Mutating a nanobody against the ribonuclease P protein component

The target is the ribonuclease P protein component from the Patescibacteria group: MLPKKQRIKKGDFAELIRSGRSFYSPNLTLRAMKDNREVKTKSLMAVVVSKKVATKAVTRNFLKRRLKYALVKKSKELRNGFLIAFWLKKDLSKTKYADFEAEVVALLKQANLLNA

The starting binder is a nanobody, numbered sequentially rather than by an antibody scheme: QVQLQESGGGLVQAGGSLRLSCTTSGFTLDDAEGSWFRQAPGEEREFVGAIILAVGYTYYADSVKGRFTISRDNAKNTFYLQMNSLKTEDTAVYYCAAATGSGGRVDSPSYYNYWGQGTQVTVSS

A model of the two together, with the target as the first chain:
Amino acid sequence: MLPKKQRIKKGDFAELIRSGRSFYSPNLTLRAMKDNREVKTKSLMAVVVSKKVATKAVTRNFLKRRLKYALVKKSKELRNGFLIAFWLKKDLSKTKYADFEAEVVALLKQANLLNA
Amino acid sequence: QVQLQESGGGLVQAGGSLRLSCTTSGFTLDDAEGSWFRQAPGEEREFVGAIILAVGYTYYADSVKGRFTISRDNAKNTFYLQMNSLKTEDTAVYYCAAATGSGGRVDSPSYYNYWGQGTQVTVSS
């Protein structure tokens, strides 16, 4: 579960959509930008699973929890000072967690969001 | 070769509706951002709205928010602008545009690599 301090607020999400950069994998889209506010050092995050990806709410909630869990596992390695959002493009509820996590990590690396 | 082509423009009375189509080729919509811009005579090109084509998330200019809707049909390589409650000030040449994951502002014309030729929309009172 993402801590409250690391959740994107509505206005931040709109700015991320307007000004961010997208990175793509077969099943995920990552969008990120620098957070220009001086008072915040930790990256703010959002996770999106739409009804087009999974029609059942229980499935969407399951997929959201998996994605949030992967992000929490990488939180110590995540660079500070960014706005970050992930979208799931396909229903991955039957995908092994390890393959799912590897795709998340690959996108974070592609976007240069992990500390060396 | 990437190509974009608008269609669906025309004359419509104020308060009416019109749907524009942008048919694309030469790239996959799953890895792209699309947008609509418009230009009235003697004015600069104005942002109307954008869509992250991979996921369908949209962003609109304040002047059209609530009246215009962007959607996509990735199987047809097409994205759309549904324009409702049209006003005479919506009269313009409408352009579709696309970009493939570059950094920058989706509301800036310079963000987009590829442009259609434009289609005229005229809203009469």

All structures here are computed models, and every binding outcome is predicted from them rather than measured.

Step 1. The binder's D30 in CDR1 grazes target Y24 and K89, and its S102 in CDR3 grazes target R21. What do D30R and S102P do together?

Result: Predicted binding is reduced, and the starting sequence remains the working design. The mutant cannot be placed reliably on the target. Arginine may be repelled by target K89, or proline may distort CDR3.

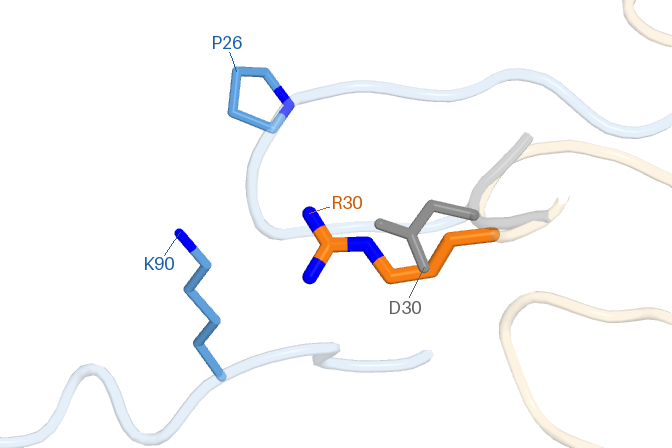
D30R is shown with target P26 and K90, with the old side chain in gray, the new one in orange and target residues in blue. Throughout, dashed lines are the polar contacts of just the one model drawn; the text follows the consensus of the predictions, so the two can differ.

Step 2. The binder's Y57 in CDR2 rests against target F13 and I17, both hydrophobic helix residues. How does Y57N fare?

Result: Predicted binding is improved, and Y57N enters the working design. N57 keeps the contact with target I17, leaves F13, and lies against target W87, forming a hydrogen bond with it. Binder V55 also reaches target T29. The smaller, polar side chain probably lets CDR2 settle against the target's strands.

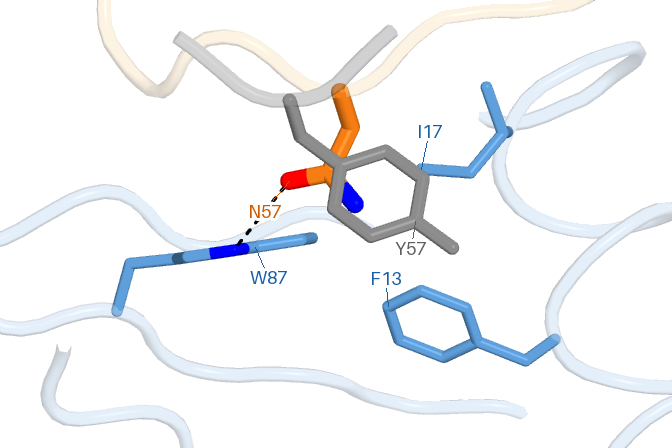
Y57N is shown with target F13, I17 and W87.

Step 3. In CDR2, binder I52 contacts target I17 and R31, while binder Y59 leans on target R18. What follows from I52V with Y59F?

Result: The predicted effect is negative, so neither mutation is kept. No dependable model of the contacts emerges. Valine removes a carbon that may fill space, and phenylalanine removes a hydroxyl that could hydrogen-bond to target R18. Either loss might be responsible.

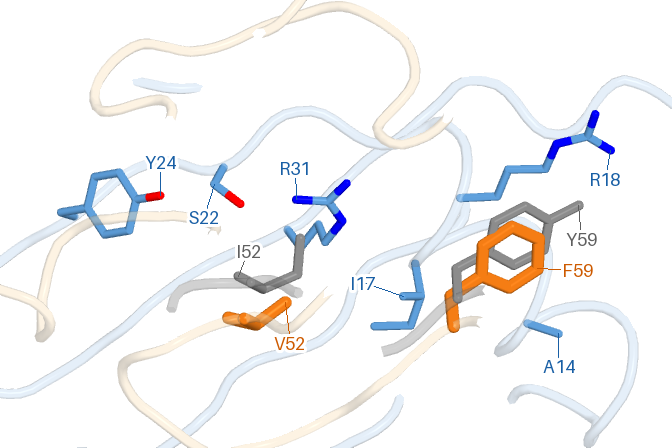
I52V and Y59F are shown with target A14, I17, R18, S22, Y24 and R31.

Step 4. Binder V55 in CDR2 sits against the target's strand residues T29 and W87. What is the effect of V55F?

Result: The mutation is predicted to destabilize the complex greatly, and valine stays. The binder's position becomes uncertain. Although aromatic rings often pair well with tryptophan, this site probably lacks room for a rigid phenyl ring.

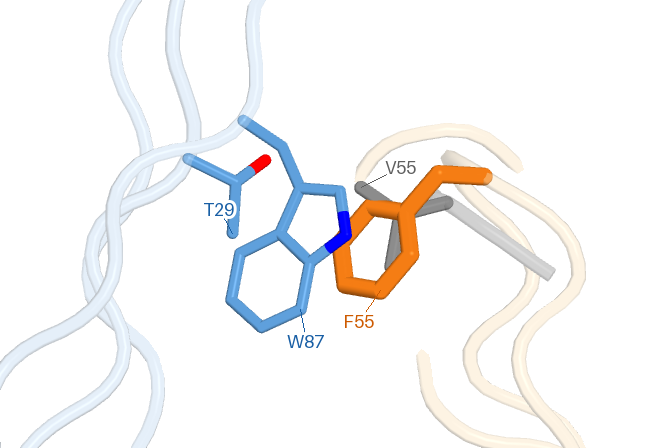
V55F is shown with target T29 and W87.

Step 5. Binder D30 lightly touches target Y24, and binder G101 in CDR3 has no consistent partner. What happens with D30G and G101W?

Result: Predicted binding is sharply reduced, and both mutations are discarded. No reliable arrangement is found, so contacts cannot explain the loss. A new glycine could loosen CDR1, while tryptophan could crowd CDR3 or prevent a backbone turn that glycine allows.

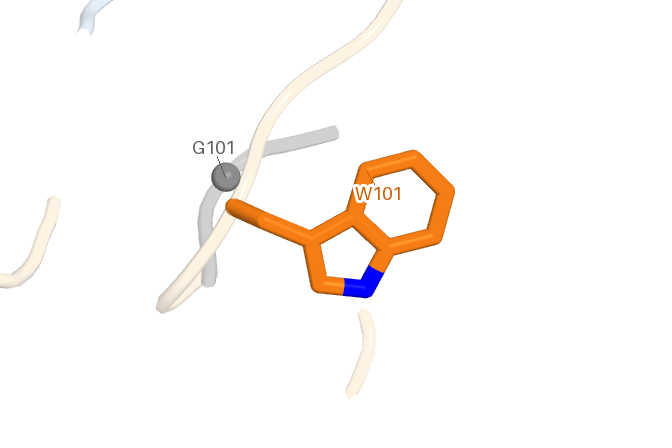
G101W is shown, with no target residue near enough to draw.

Step 6. Binder V106 in CDR3 nestles against target R18, and their backbones share a hydrogen bond. How does V106Y affect the complex?

Result: The predicted effect is strongly negative, and V106 is retained. The new contacts cannot be assigned with confidence. Backbone hydrogen bonding requires a close approach, which the bulky tyrosine may obstruct.

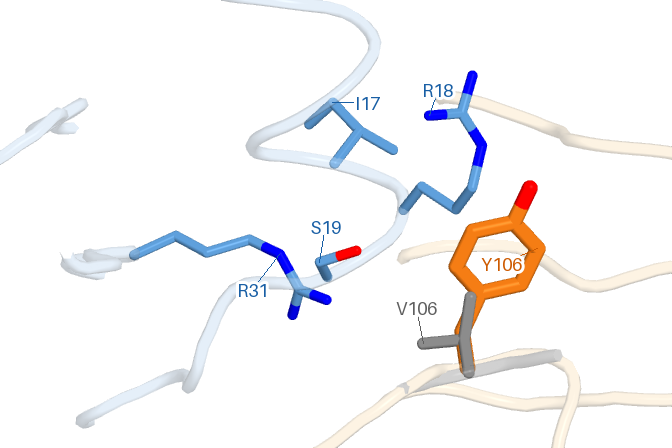
V106Y is shown with target I17, R18, S19 and R31.

Step 7. Binder A54 in CDR2 contacts target Y24. Binder R105 in CDR3 touches target S19 and lies near target R18, another positive charge. What do A54P and R105G bring?

Result: Predicted binding is greatly reduced, leaving the working design as it is. The pair yields no trustworthy structure. Glycine removes a possible repulsion, but also the side chain available to touch target S19, and proline may bend CDR2 unfavorably. Their effects cannot be separated.

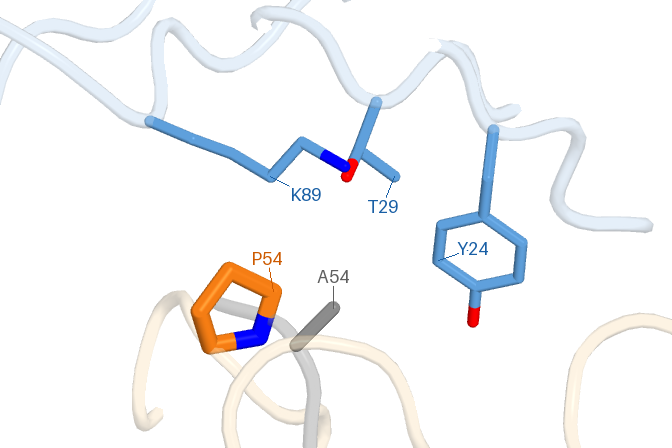
A54P is shown with target Y24, T29 and K89.

Step 8. Binder A32 in CDR1 only brushes target Y24, while binder Y59 rests on target R18. What comes of A32M with Y59W?

Result: The pair is predicted to destabilize the complex and is dropped. M32 still only brushes target Y24, and W59 still rests on target R18. The larger side chains find no new partners, and the contacts do not explain the decline.

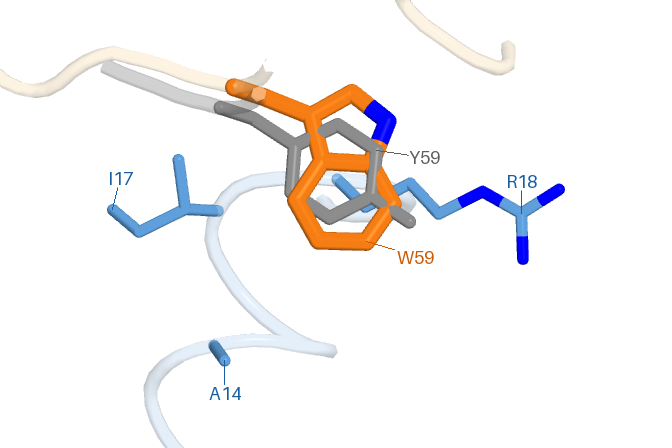
Y59W is shown with target A14, I17 and R18.

Step 9. Binder R105 touches target S19 near the like charge of target R18, whose backbone is hydrogen-bonded to binder V106. What if R105E accompanies V106Y?

Result: The predicted effect is strongly negative, and neither is adopted. The binder has no well-defined placement. Glutamate could in principle attract target R18, but it does not rescue V106Y. Because that mutation causes a large predicted loss alone, this step says little about R105E itself.

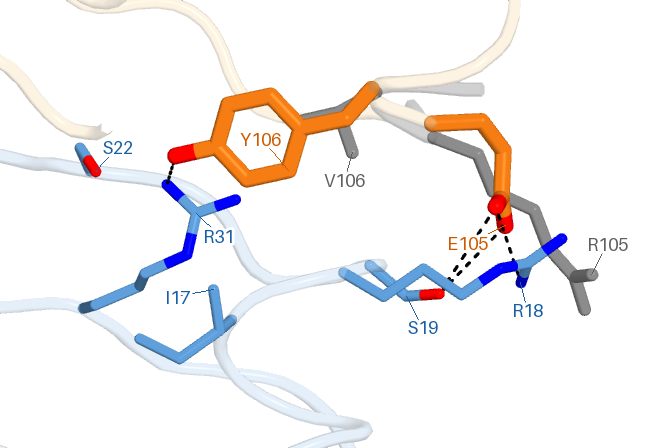
V106Y and R105E are shown with target I17, R18, S19, S22 and R31.

Step 10. Binder E33 in CDR1 hydrogen-bonds to target S22 and Y24 and forms a salt bridge with target R31. Binder V55 contacts target T29 and W87. How do E33D and V55P fare?

Result: Together they are predicted to destabilize the complex severely, and both are set aside. The modelled geometry is too uncertain to read. Aspartate keeps the charge but may be too short to reach the same partners, while proline may reshape CDR2.

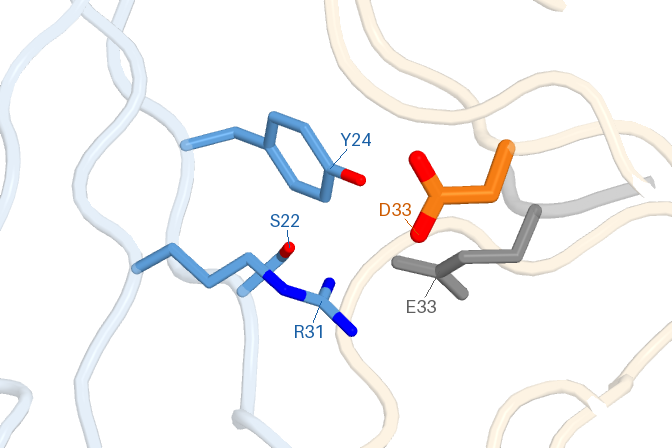
E33D is shown with target S22, Y24 and R31.

Step 11. Binder N57 lies against target I17 and W87, hydrogen-bonding to the latter, and binder R105 sits by target S19 and R18. What is the outcome of N57R with R105G?

Result: Predicted binding is reduced by a wide margin, so the working design stands. No convincing bound arrangement appears. Arginine may be too long for position 57, or unsuited in charge. R105G also features in the large loss of step 7, but it is never tested alone.

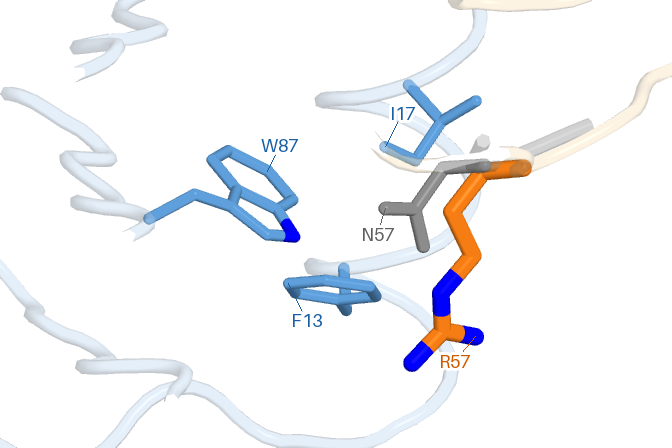
N57R is shown with target F13, I17 and W87.

Step 12. Binder N57 still touches target I17 and hydrogen-bonds to target W87. What does N57I do on its own?

Result: The predicted effect is negative, and asparagine stays. I57 contacts target I17 and W87, but the hydrogen bond disappears, as does the contact between binder V55 and target T29. This suggests that a well-placed polar group serves the site better than hydrophobic contact alone.

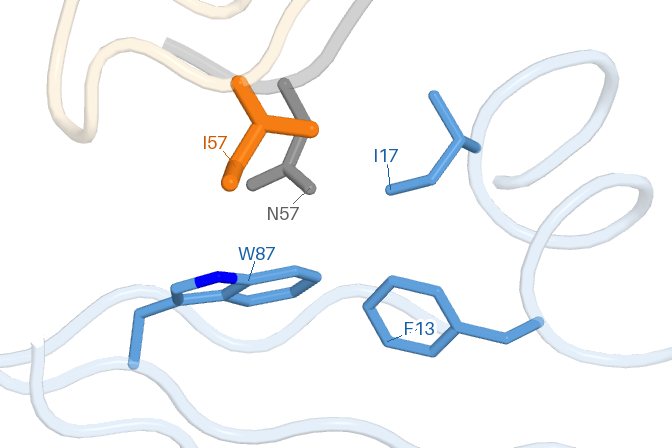
N57I is shown with target F13, I17 and W87.

Step 13. Binder S102 skims target R21, while binder V106 holds target R18 through close contact and a backbone hydrogen bond. What happens with S102W and V106E?

Result: Predicted binding is much reduced, and the pair is rejected. The model leaves the interface unresolved. Every replacement of V106 so far accompanies a large loss, consistent with a need for a compact, nonpolar residue, although the bulky W102 could also be responsible here.

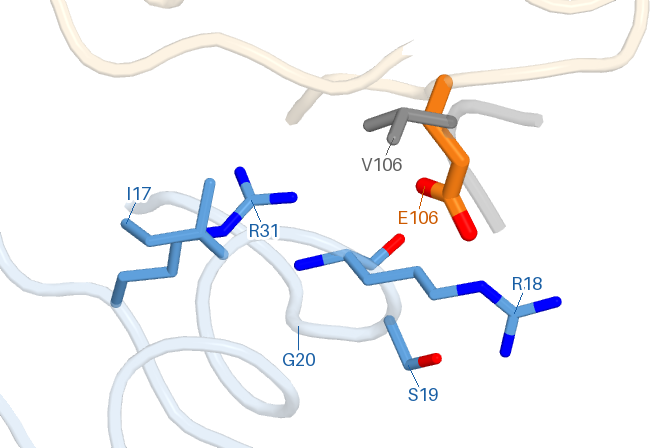
V106E is shown with target I17, R18, S19, G20 and R31.

Step 14. Binder L29 in CDR1 makes no lasting target contact, and binder N57 meets target I17 and W87, with a hydrogen bond to W87. What do L29I and N57E do?

Result: They are predicted to stabilize the complex, and both join the working design. I29 likewise has no steady partner. E57 preserves asparagine's contacts and hydrogen bond while also reaching target F13. Its longer chain plausibly offers more nonpolar surface while keeping a polar tip, though a contribution from L29I cannot be excluded.

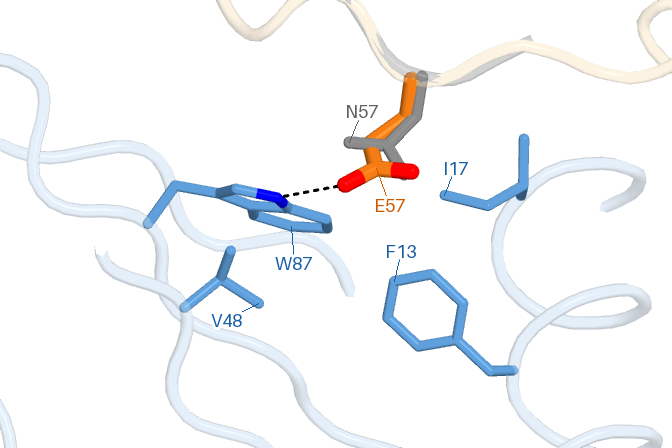
N57E is shown with target F13, I17, V48 and W87.

Step 15. Binder V55 rests on target T29 and W87, and binder G103 in CDR3 just reaches target R21. What follows from V55I with G103R?

Result: Predicted binding is improved, and both mutations are carried forward. I55 keeps the same partners, while R103 lies against target R21 despite their like charges. The backbone of binder G101 gains a hydrogen bond to target R21. Interactions seen at the start also return: the salt bridge from binder D31 to target K89 and the hydrogen bond from binder E33 to target Y24. Meanwhile, E33 loses its salt bridge to target R31, and binder E57 loses its hydrogen bond to target W87. Isoleucine may fit where phenylalanine is too large, and arginines can stack their flat ends, but neither mutation can be credited alone.

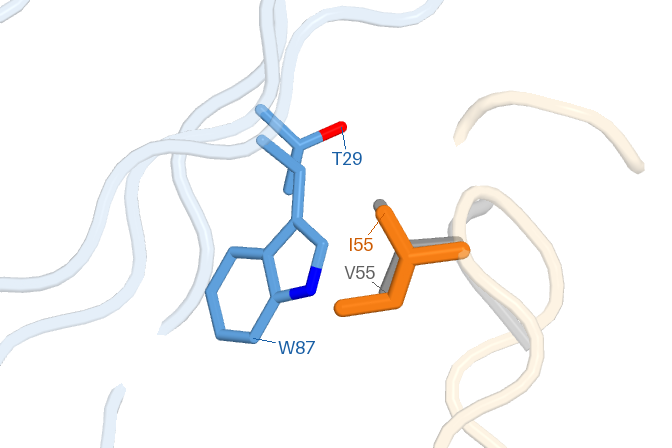
V55I is shown with target T29 and W87.

The best design overall carries L29I, V55I, Y57E and G103R, and its predicted binding is greatly improved over the start, with a confidently modelled interface.

Its sequence is: QVQLQESGGGLVQAGGSLRLSCTTSGFTIDDAEGSWFRQAPGEEREFVGAIILAIGETYYADSVKGRFTISRDNAKNTFYLQMNSLKTEDTAVYYCAAATGSRGRVDSPSYYNYWGQGTQVTVSS

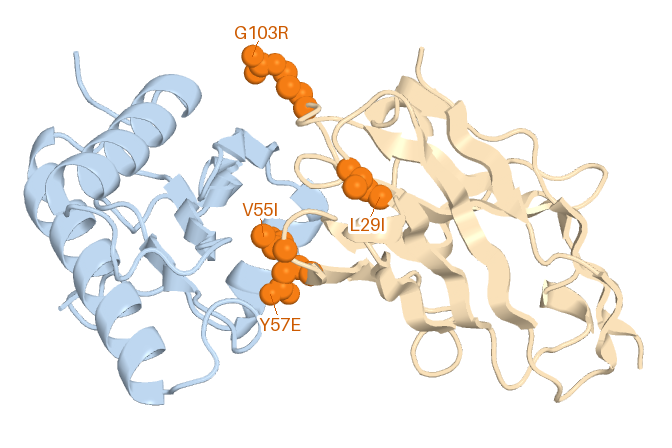
The whole final complex is shown with the target in pale blue, the binder in pale orange and side chains that differ from the start as orange spheres.

Against this target, the predictions favor a CDR2 that fits closely over target F13, I17, T29 and W87. Binder position 55 suits a branched aliphatic residue, valine or isoleucine. Position 57 suits a moderately sized polar residue: asparagine outperforms tyrosine and isoleucine, and the best design has glutamate. The hydrogen bond to target W87 may help, but that design does without it.

In CDR1, the favored designs keep acidic D31 and E33 facing target K89 and Y24, with A54 of CDR2 also against Y24. They surround target R18 with aromatic Y59, compact V106 and its backbone hydrogen bond, and a salt bridge from D107, which is never mutated. The best design also engages target R21 through binder R103 and the G101 backbone, so a nearby like charge is not sufficient reason to remove an arginine.

The predictions most clearly disfavor aromatic bulk at binder positions 55 and 106. They also suggest caution with new prolines, glycines or tryptophans in the loops and with shortening binder E33 or I52, although that evidence comes only from paired mutations.